Interviewer: The target is a STAS/SEC14 domain-containing protein from Alphaproteobacteria: MPLYWTIDSRQQLVVVTAEGDVTRADVDDYLDAIEGGGAVAYRKLCDGRAGSLVMTHDEMMAVAVRFRSYHHRPVGALAIVLPHDKAEPVARMLGILASAERPLKLFTSLAPAQRWIDSLVPAQ

The starting nanobody, numbered sequentially along its chain, is: QVQLVEYGGGSVQAGGYLRLSCVASGSISLFLLLGWYRQAPGKERELVASITRSGRLDYADSVKGRFTISRDNAKNTVYLQMNSLKPEDTAVYYCAALDLWEDGDFYWGQGTQVTVSS

The two are predicted to dock like this:
């Protein structure tokens, strides 16, 4: 499985790990789990260093539109960890998400991402 | 600590054109993504156009064929050429940039008003 995640309701934290080719269906399954688990407002730490997006432009837009559909309710902060050479496709998707004015940051290593996530309070 | 300043907003009649400029305090060739966003009253902010570091372009469907994003790295400036303007293009336009250095974040300009009257 190219995406796997844990949802921790006590810490209000979602941890996501990407390994291999991540398709639109993989992201849709993840978003279904966040909605079903009541975790849209949770902070999210995504380690994408071992993953790659395998999506067309239209698929990336569809995913971003779906993620923006939550903006009328609290949306938790997002930290994404990627190496420099994998960041550009994700940056295109993040450009769409940034219009929602949520806290979001890219990192090249896990430790600073974890520290940033730990420094935040959960969105209400 | 990158600062972005928008120029070129104003009022124009439908069918007209405007060119927006966004001047950065640092080198724009290093950003992963540069973009123009807009927000109309009572509406959500939306991406209008973006250009990646490698030159890949994205446009909102509502502006394709009418708007063009471009950049001049020597002048640290990003442009939005807006042709065939319509009243529905009326919004505050924001320049934004995404950096990936230690902790990547979006940097935003203050916004410039564009008003298109029929």
């Amino acid at each position: 499985m190219p995406l796997y995640w844990t949802i921790d309701s006590r810490q209000q934290l979602v941890v996501v790990t990407a390994e291999g080719d991540v398709t639109r269906a993989d992201v849709d399954d993840y978003l279904d789990a966040i909605e079903g688990g009541g975790a849209v407002a949770y902070r999210k730490l995504c380690d994408g260093r071992a993953g790659s997006l395998v999506m067309t432009h239209d698929e990336m837009m569809a995913v971003a539109v779906r993620f923006r559909s939550y903006h009328h309710r609290p949306v938790g902060a997002l930290a994404i960890v990627l190496p420099h050479d994998k960041a550009e496709p994700v940056a295109r998707m993040l450009g769409i998400l940034a219009s929602a004015e949520r806290p979001l940051k890219l990192f090249t290593s896990l430790a600073p991402a974890q520290r940033w996530i730990d420094s935040l309070v959960p969105a209400q | 600590q990158v600062q972005l300043v928008e120029y070129g907003g104003g009022s124009v009649q439908a069918g007209g054109y405007l060119r927006l400029s966004c001047v950065a305090s640092g080198s724009i060739s290093l950003f992963l993504l540069l973009g123009w966003y807009r927000q109309a009253p009572g509406k959500e902010r939306e991406l209008v156009a973006s250009i990646t570091r490698s030159g890949r372009l994205d446009y909102a469907d509502s502006v394709k064929g009418r708007f063009t994003i471009s950049r001049d790295n020597a002048k640290n400036t990003v442009y939005l050429q807006m042709n065939s303007l319509k009243p529905e293009d009326t919004a505050v336009y924001y320049c934004a940039a995404l950096d990936l250095w230690e902790d990547g974040d979006f940097y935003w300009g203050q916004g410039t008003q564009v008003t298109v009257s029929s």

Designer: Every structure and binding outcome here is predicted, not measured.

Interviewer: What do T52S and D105E do to the starting binder?

Designer: Computed binding stays about level, so neither is kept. In CDR2, T52 hydrogen-bonds to target E88 and rests against R92, while serine only grazes E88. In CDR3, E105 adds a salt bridge to target K105, perhaps offsetting that loss.

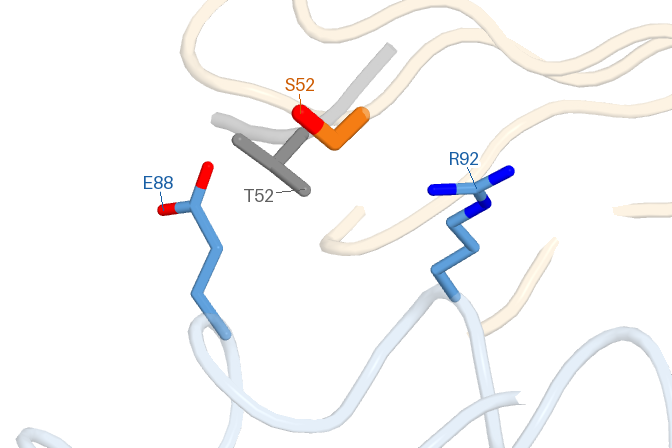
T52S beside target E88 and R92, with the old side chain gray, the new one orange and the target blue. Only one of the repeated predictions is pictured each time, with dashes for its possible hydrogen bonds; the description keeps to bonds found in a majority of the models.

Interviewer: How about E102L and D103V, in CDR3?

Designer: The candidate ranks far lower, with no reliable pose to inspect. E102 has little target contact, but D103 forms a salt bridge with target K105. Replacing both acids with hydrophobic residues may unsettle the loop, though their effects can't be separated.

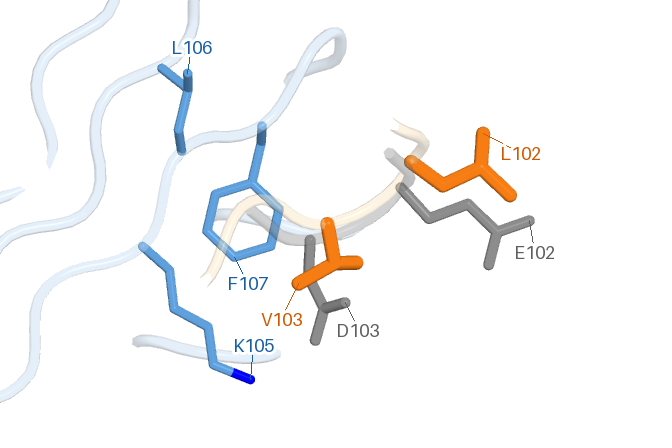
D103V and E102L near target K105, L106 and F107.

Interviewer: And R56I with L100Y?

Designer: Computed binding goes up, making this the current lead. In CDR2, isoleucine keeps the contact with target R92 without setting one positive charge beside another. Y100, like the leucine, lies against target H84, A87, L106 and T108, but it hydrogen-bonds to the backbone of L82 instead of to H84. Either mutation could be responsible.

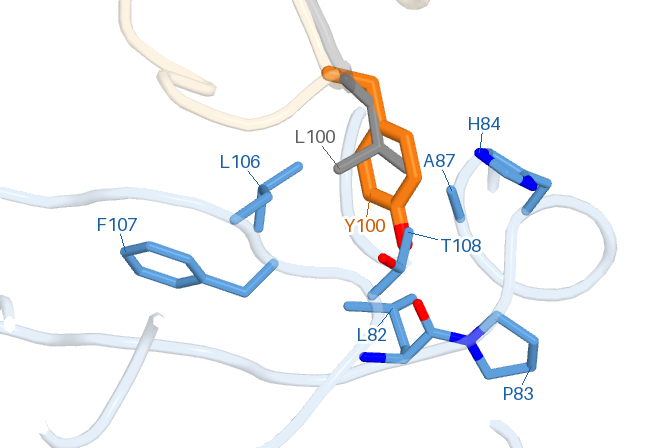
L100Y among target L82, H84, A87, L106 and T108.

Interviewer: What happens with Y100E and W101K?

Designer: That pair ranks lower. E100 hydrogen-bonds to target H84 but gives up the ring's other contacts, suggesting that a charged group is a poor substitute on this partly hydrophobic patch. Position 101 makes little contact as either residue.

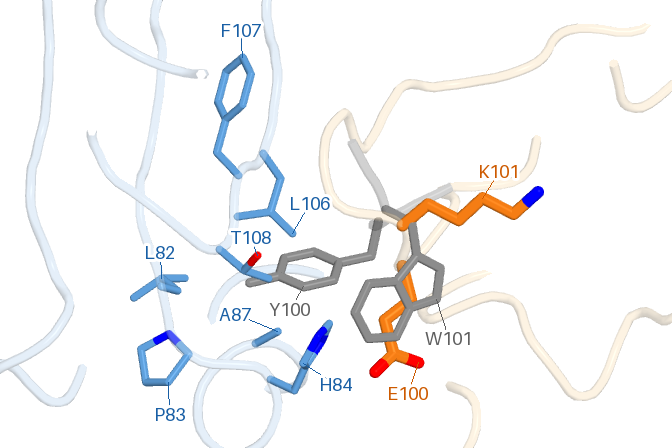
Y100E and W101K near target L82, H84 and L106.

Interviewer: Suppose the current lead takes L98V and D103F.

Designer: Computed binding goes down. Binder L98 reaches target A91, L94 and L106, whereas the shorter valine just brushes L106. F103 settles against target K105 and F107, but binder G104 loses its backbone hydrogen bond to L106. Those losses probably outweigh the new packing.

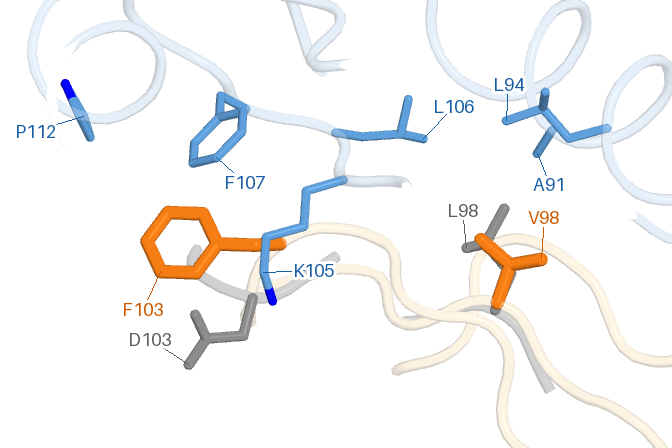
D103F and L98V with target A91, L94, K105, L106 and F107.

Interviewer: What about L30S and Y100P?

Designer: The ranking hardly moves, and the current lead stays. Position 30, in CDR1, has no lasting contact either way. Proline loses most of the tyrosine's contacts but takes over G104's backbone bond to target L106, while binder W101 moves onto target A87, L106 and F107. That rearrangement seems to compensate.

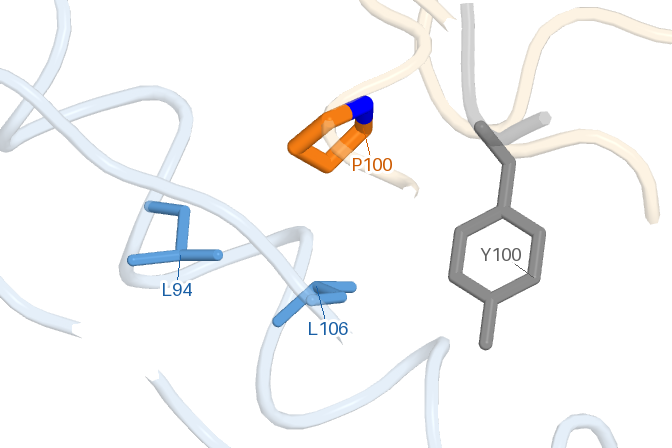
Y100P near target L94 and L106, with the old binder overlaid on the new pose.

Interviewer: How do D103E and G104L fare?

Designer: They rank lower. E103 touches target F107, and L104 keeps the backbone bond to target L106 while adding side-chain contact. However, binder Y100 loses its hold on target L82 and A87, so the added bulk may displace the loop.

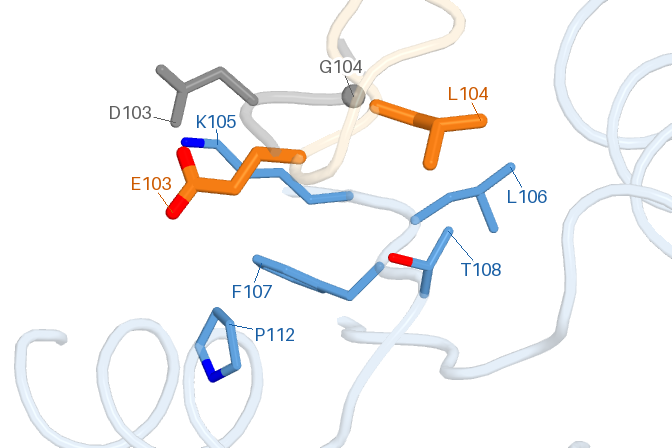
G104L and D103E beside target K105, L106 and F107.

Interviewer: In CDR2, what comes of T52N and R53L?

Designer: Computed binding falls. T52 and the backbone of R53 both hydrogen-bond to target E88, and both bonds disappear. Asparagine scarcely reaches E88 or R92, and leucine leans on E88 with nothing to complement its charge.

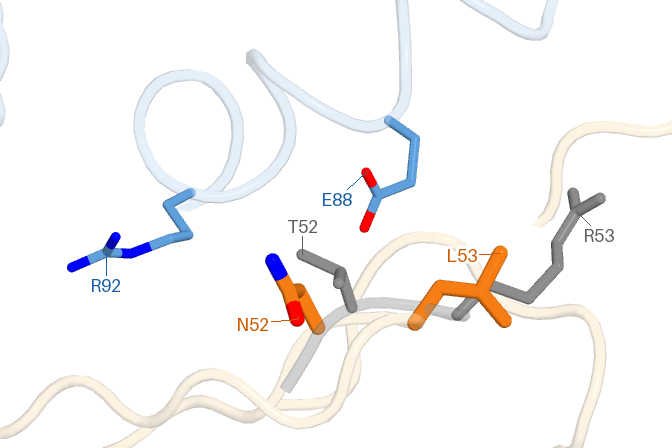
T52N and R53L next to target E88 and R92.

Interviewer: And W101G with D105T?

Designer: This candidate ranks higher and becomes the current lead. The tryptophan was making only slight contact, whereas glycine's backbone hydrogen-bonds to target H84, possibly helped by its flexibility. Position 105 remains marginal. Elsewhere, binder Q39 gains a hydrogen bond to target E101, and binder R53 forms a salt bridge with E88 as T52 lets go of it. Neither mutation can be credited alone.

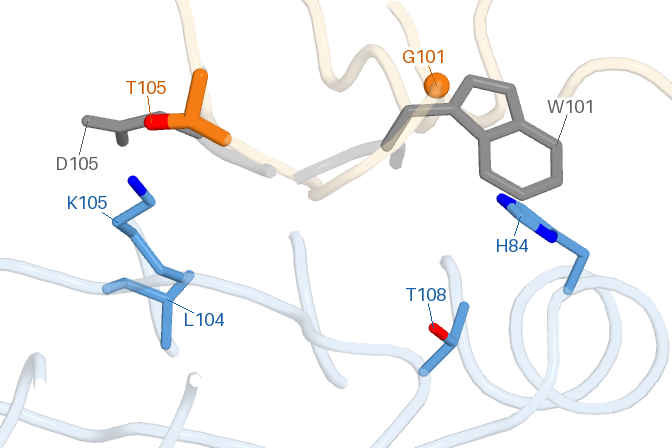
W101G and D105T near target H84, L104, K105 and T108.

Interviewer: What is the effect of Y100V and E102S?

Designer: Computed binding drops sharply. In the current lead, Y100 hydrogen-bonds to the backbone of target L82, F107 and T108 and packs against the surrounding patch. Valine makes no lasting contact, and S102 doesn't either. Since E102 barely meets the target, losing the tyrosine is the likelier cause.

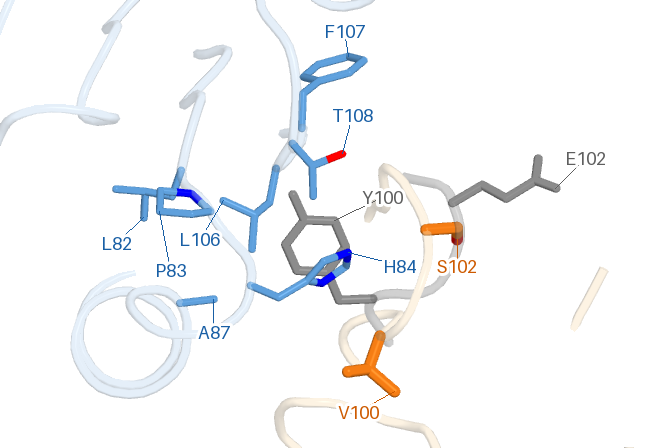
Y100V and E102S by target L82, H84, F107 and T108.

Interviewer: What do L30S and Y100P do on this background?

Designer: Here they rank lower. Position 30 still sits away from the target, and proline only skims target H84. The earlier tolerance may have depended on W101 filling in, which glycine cannot do.

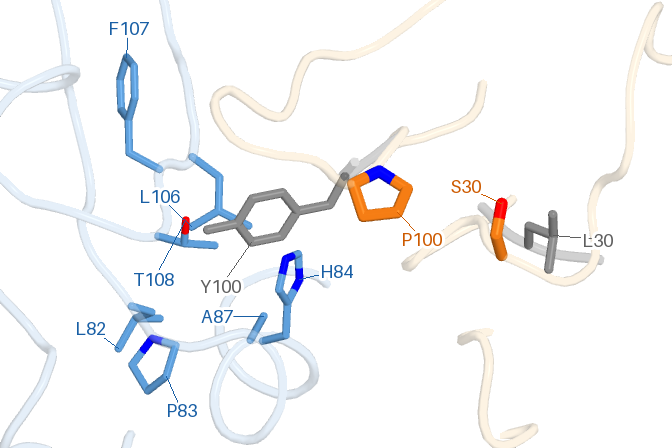
Y100P and L30S, shown with target L82, H84, A87 and L106.

Interviewer: How about T52I and D58M?

Designer: Computed binding rises, and both carry forward in the current lead. D58 has a hydrogen bond to target H57 and a salt bridge with R92. Methionine trades these for broad packing against H57, M60, M61, R92 and I96, while position 52 shifts from target R92 to A91. Covering this largely hydrophobic helical surface plausibly repays the lost polar bonds.

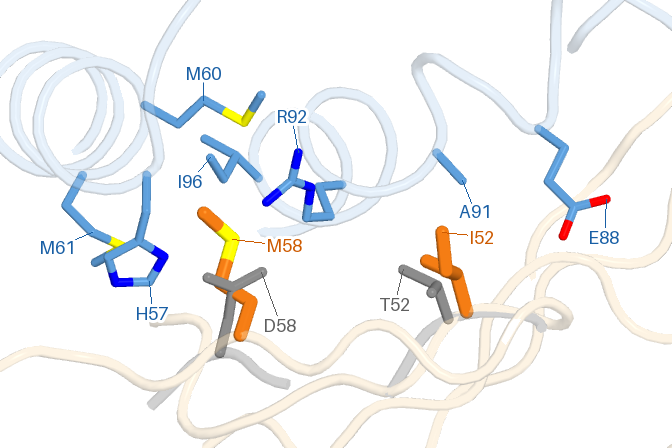
D58M and T52I among target H57, M60, M61, A91, R92 and I96.

Interviewer: And G101S with F106Y?

Designer: The candidate ranks lower. Serine loses glycine's backbone bond to target H84. Binder F106 nestles against target L94, G95, A98 and L104; tyrosine hydrogen-bonds to the L94 backbone but keeps its packing only with A98 and L104. A hydroxyl may fit poorly in this nonpolar spot.

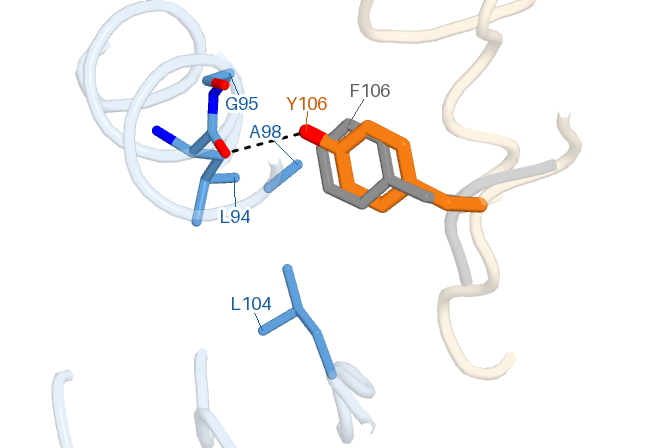
F106Y against target L94, G95, A98 and L104.

Interviewer: What if F106Y comes with I52L instead?

Designer: Computed binding goes down a long way. Leucine leaves target A91 for E88 and R92, and Y106 again bonds to L94 but packs only against A98. Binder Q39 and R45, in the framework, also lose hydrogen bonds to the target. The tyrosine is a shared suspect, though the steeper fall hints that shape matters at 52 too.

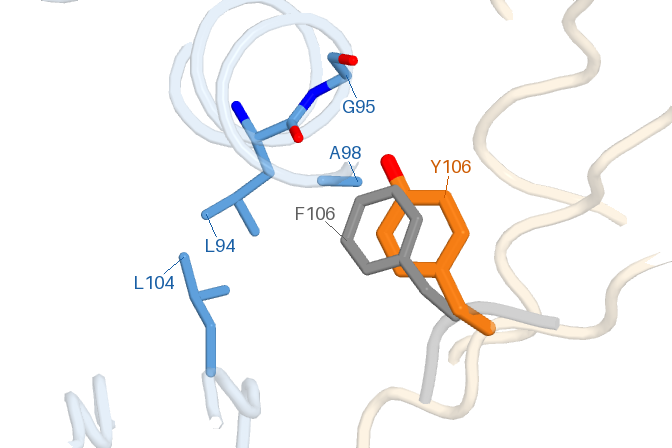
F106Y, in the candidate carrying I52L, with target L94, G95, A98 and L104.

Interviewer: What about I52T and Y100P?

Designer: These rank lower. Threonine keeps the contact with target A91 and regains a hydrogen bond to E88, but proline forfeits the tyrosine's network and hardly touches H84. That loss probably dominates.

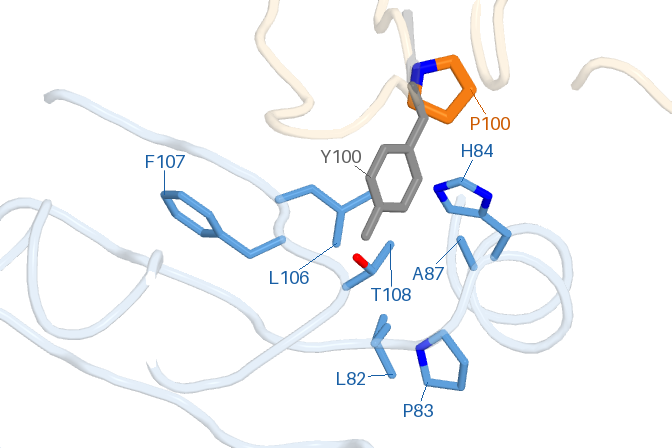
Y100P near target L82, H84, L106, F107 and T108.

Interviewer: Which design comes out best overall?

Designer: The one carrying T52I, R56I, D58M, L100Y, W101G and D105T. It ranks far higher than the start, with a confidently predicted interface: QVQLVEYGGGSVQAGGYLRLSCVASGSISLFLLLGWYRQAPGKERELVASIIRSGILMYADSVKGRFTISRDNAKNTVYLQMNSLKPEDTAVYYCAALDYGEDGTFYWGQGTQVTVSS

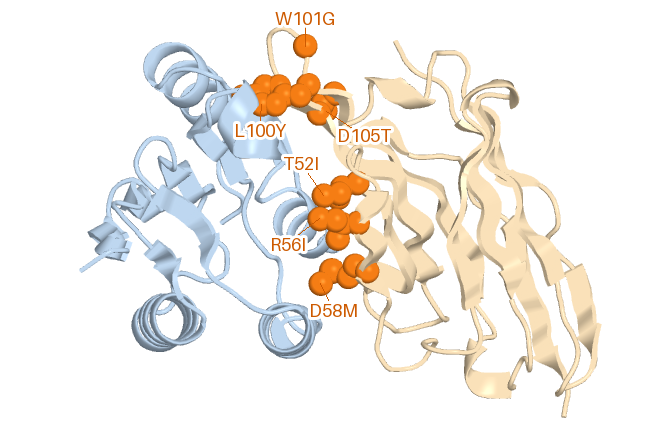
The final complex, with the target pale blue, the binder pale orange and the mutated side chains as orange spheres.

Interviewer: So what does this target want from a binder?

Designer: In CDR3, the predictions favor tyrosine at 100, which both packs and reaches the target's backbone, with glycine beside it at 101. They also favor leucine at 98 and phenylalanine at 106 against the target's helix around L94, aspartate at 103 facing K105, and glycine at 104 pairing with the L106 backbone.

In CDR2, they favor hydrophobic side chains: isoleucine at 52 and 56 against target A91 and R92, and methionine at 58 reaching M60, M61 and I96. Binder R53 supplies a positive partner for target E88. Framework Y37, Q39 and R45 add hydrogen bonds along the target stretch from G95 to E101.

The predictions argue against valine or glutamate at 100, and against proline there once W101 is gone. They also disfavor shortening L98, enlarging G104, tyrosine at 106, leucine at 52, and stripping both acids from 102 and 103. Because the mutations come in pairs, each single-position preference remains an inference.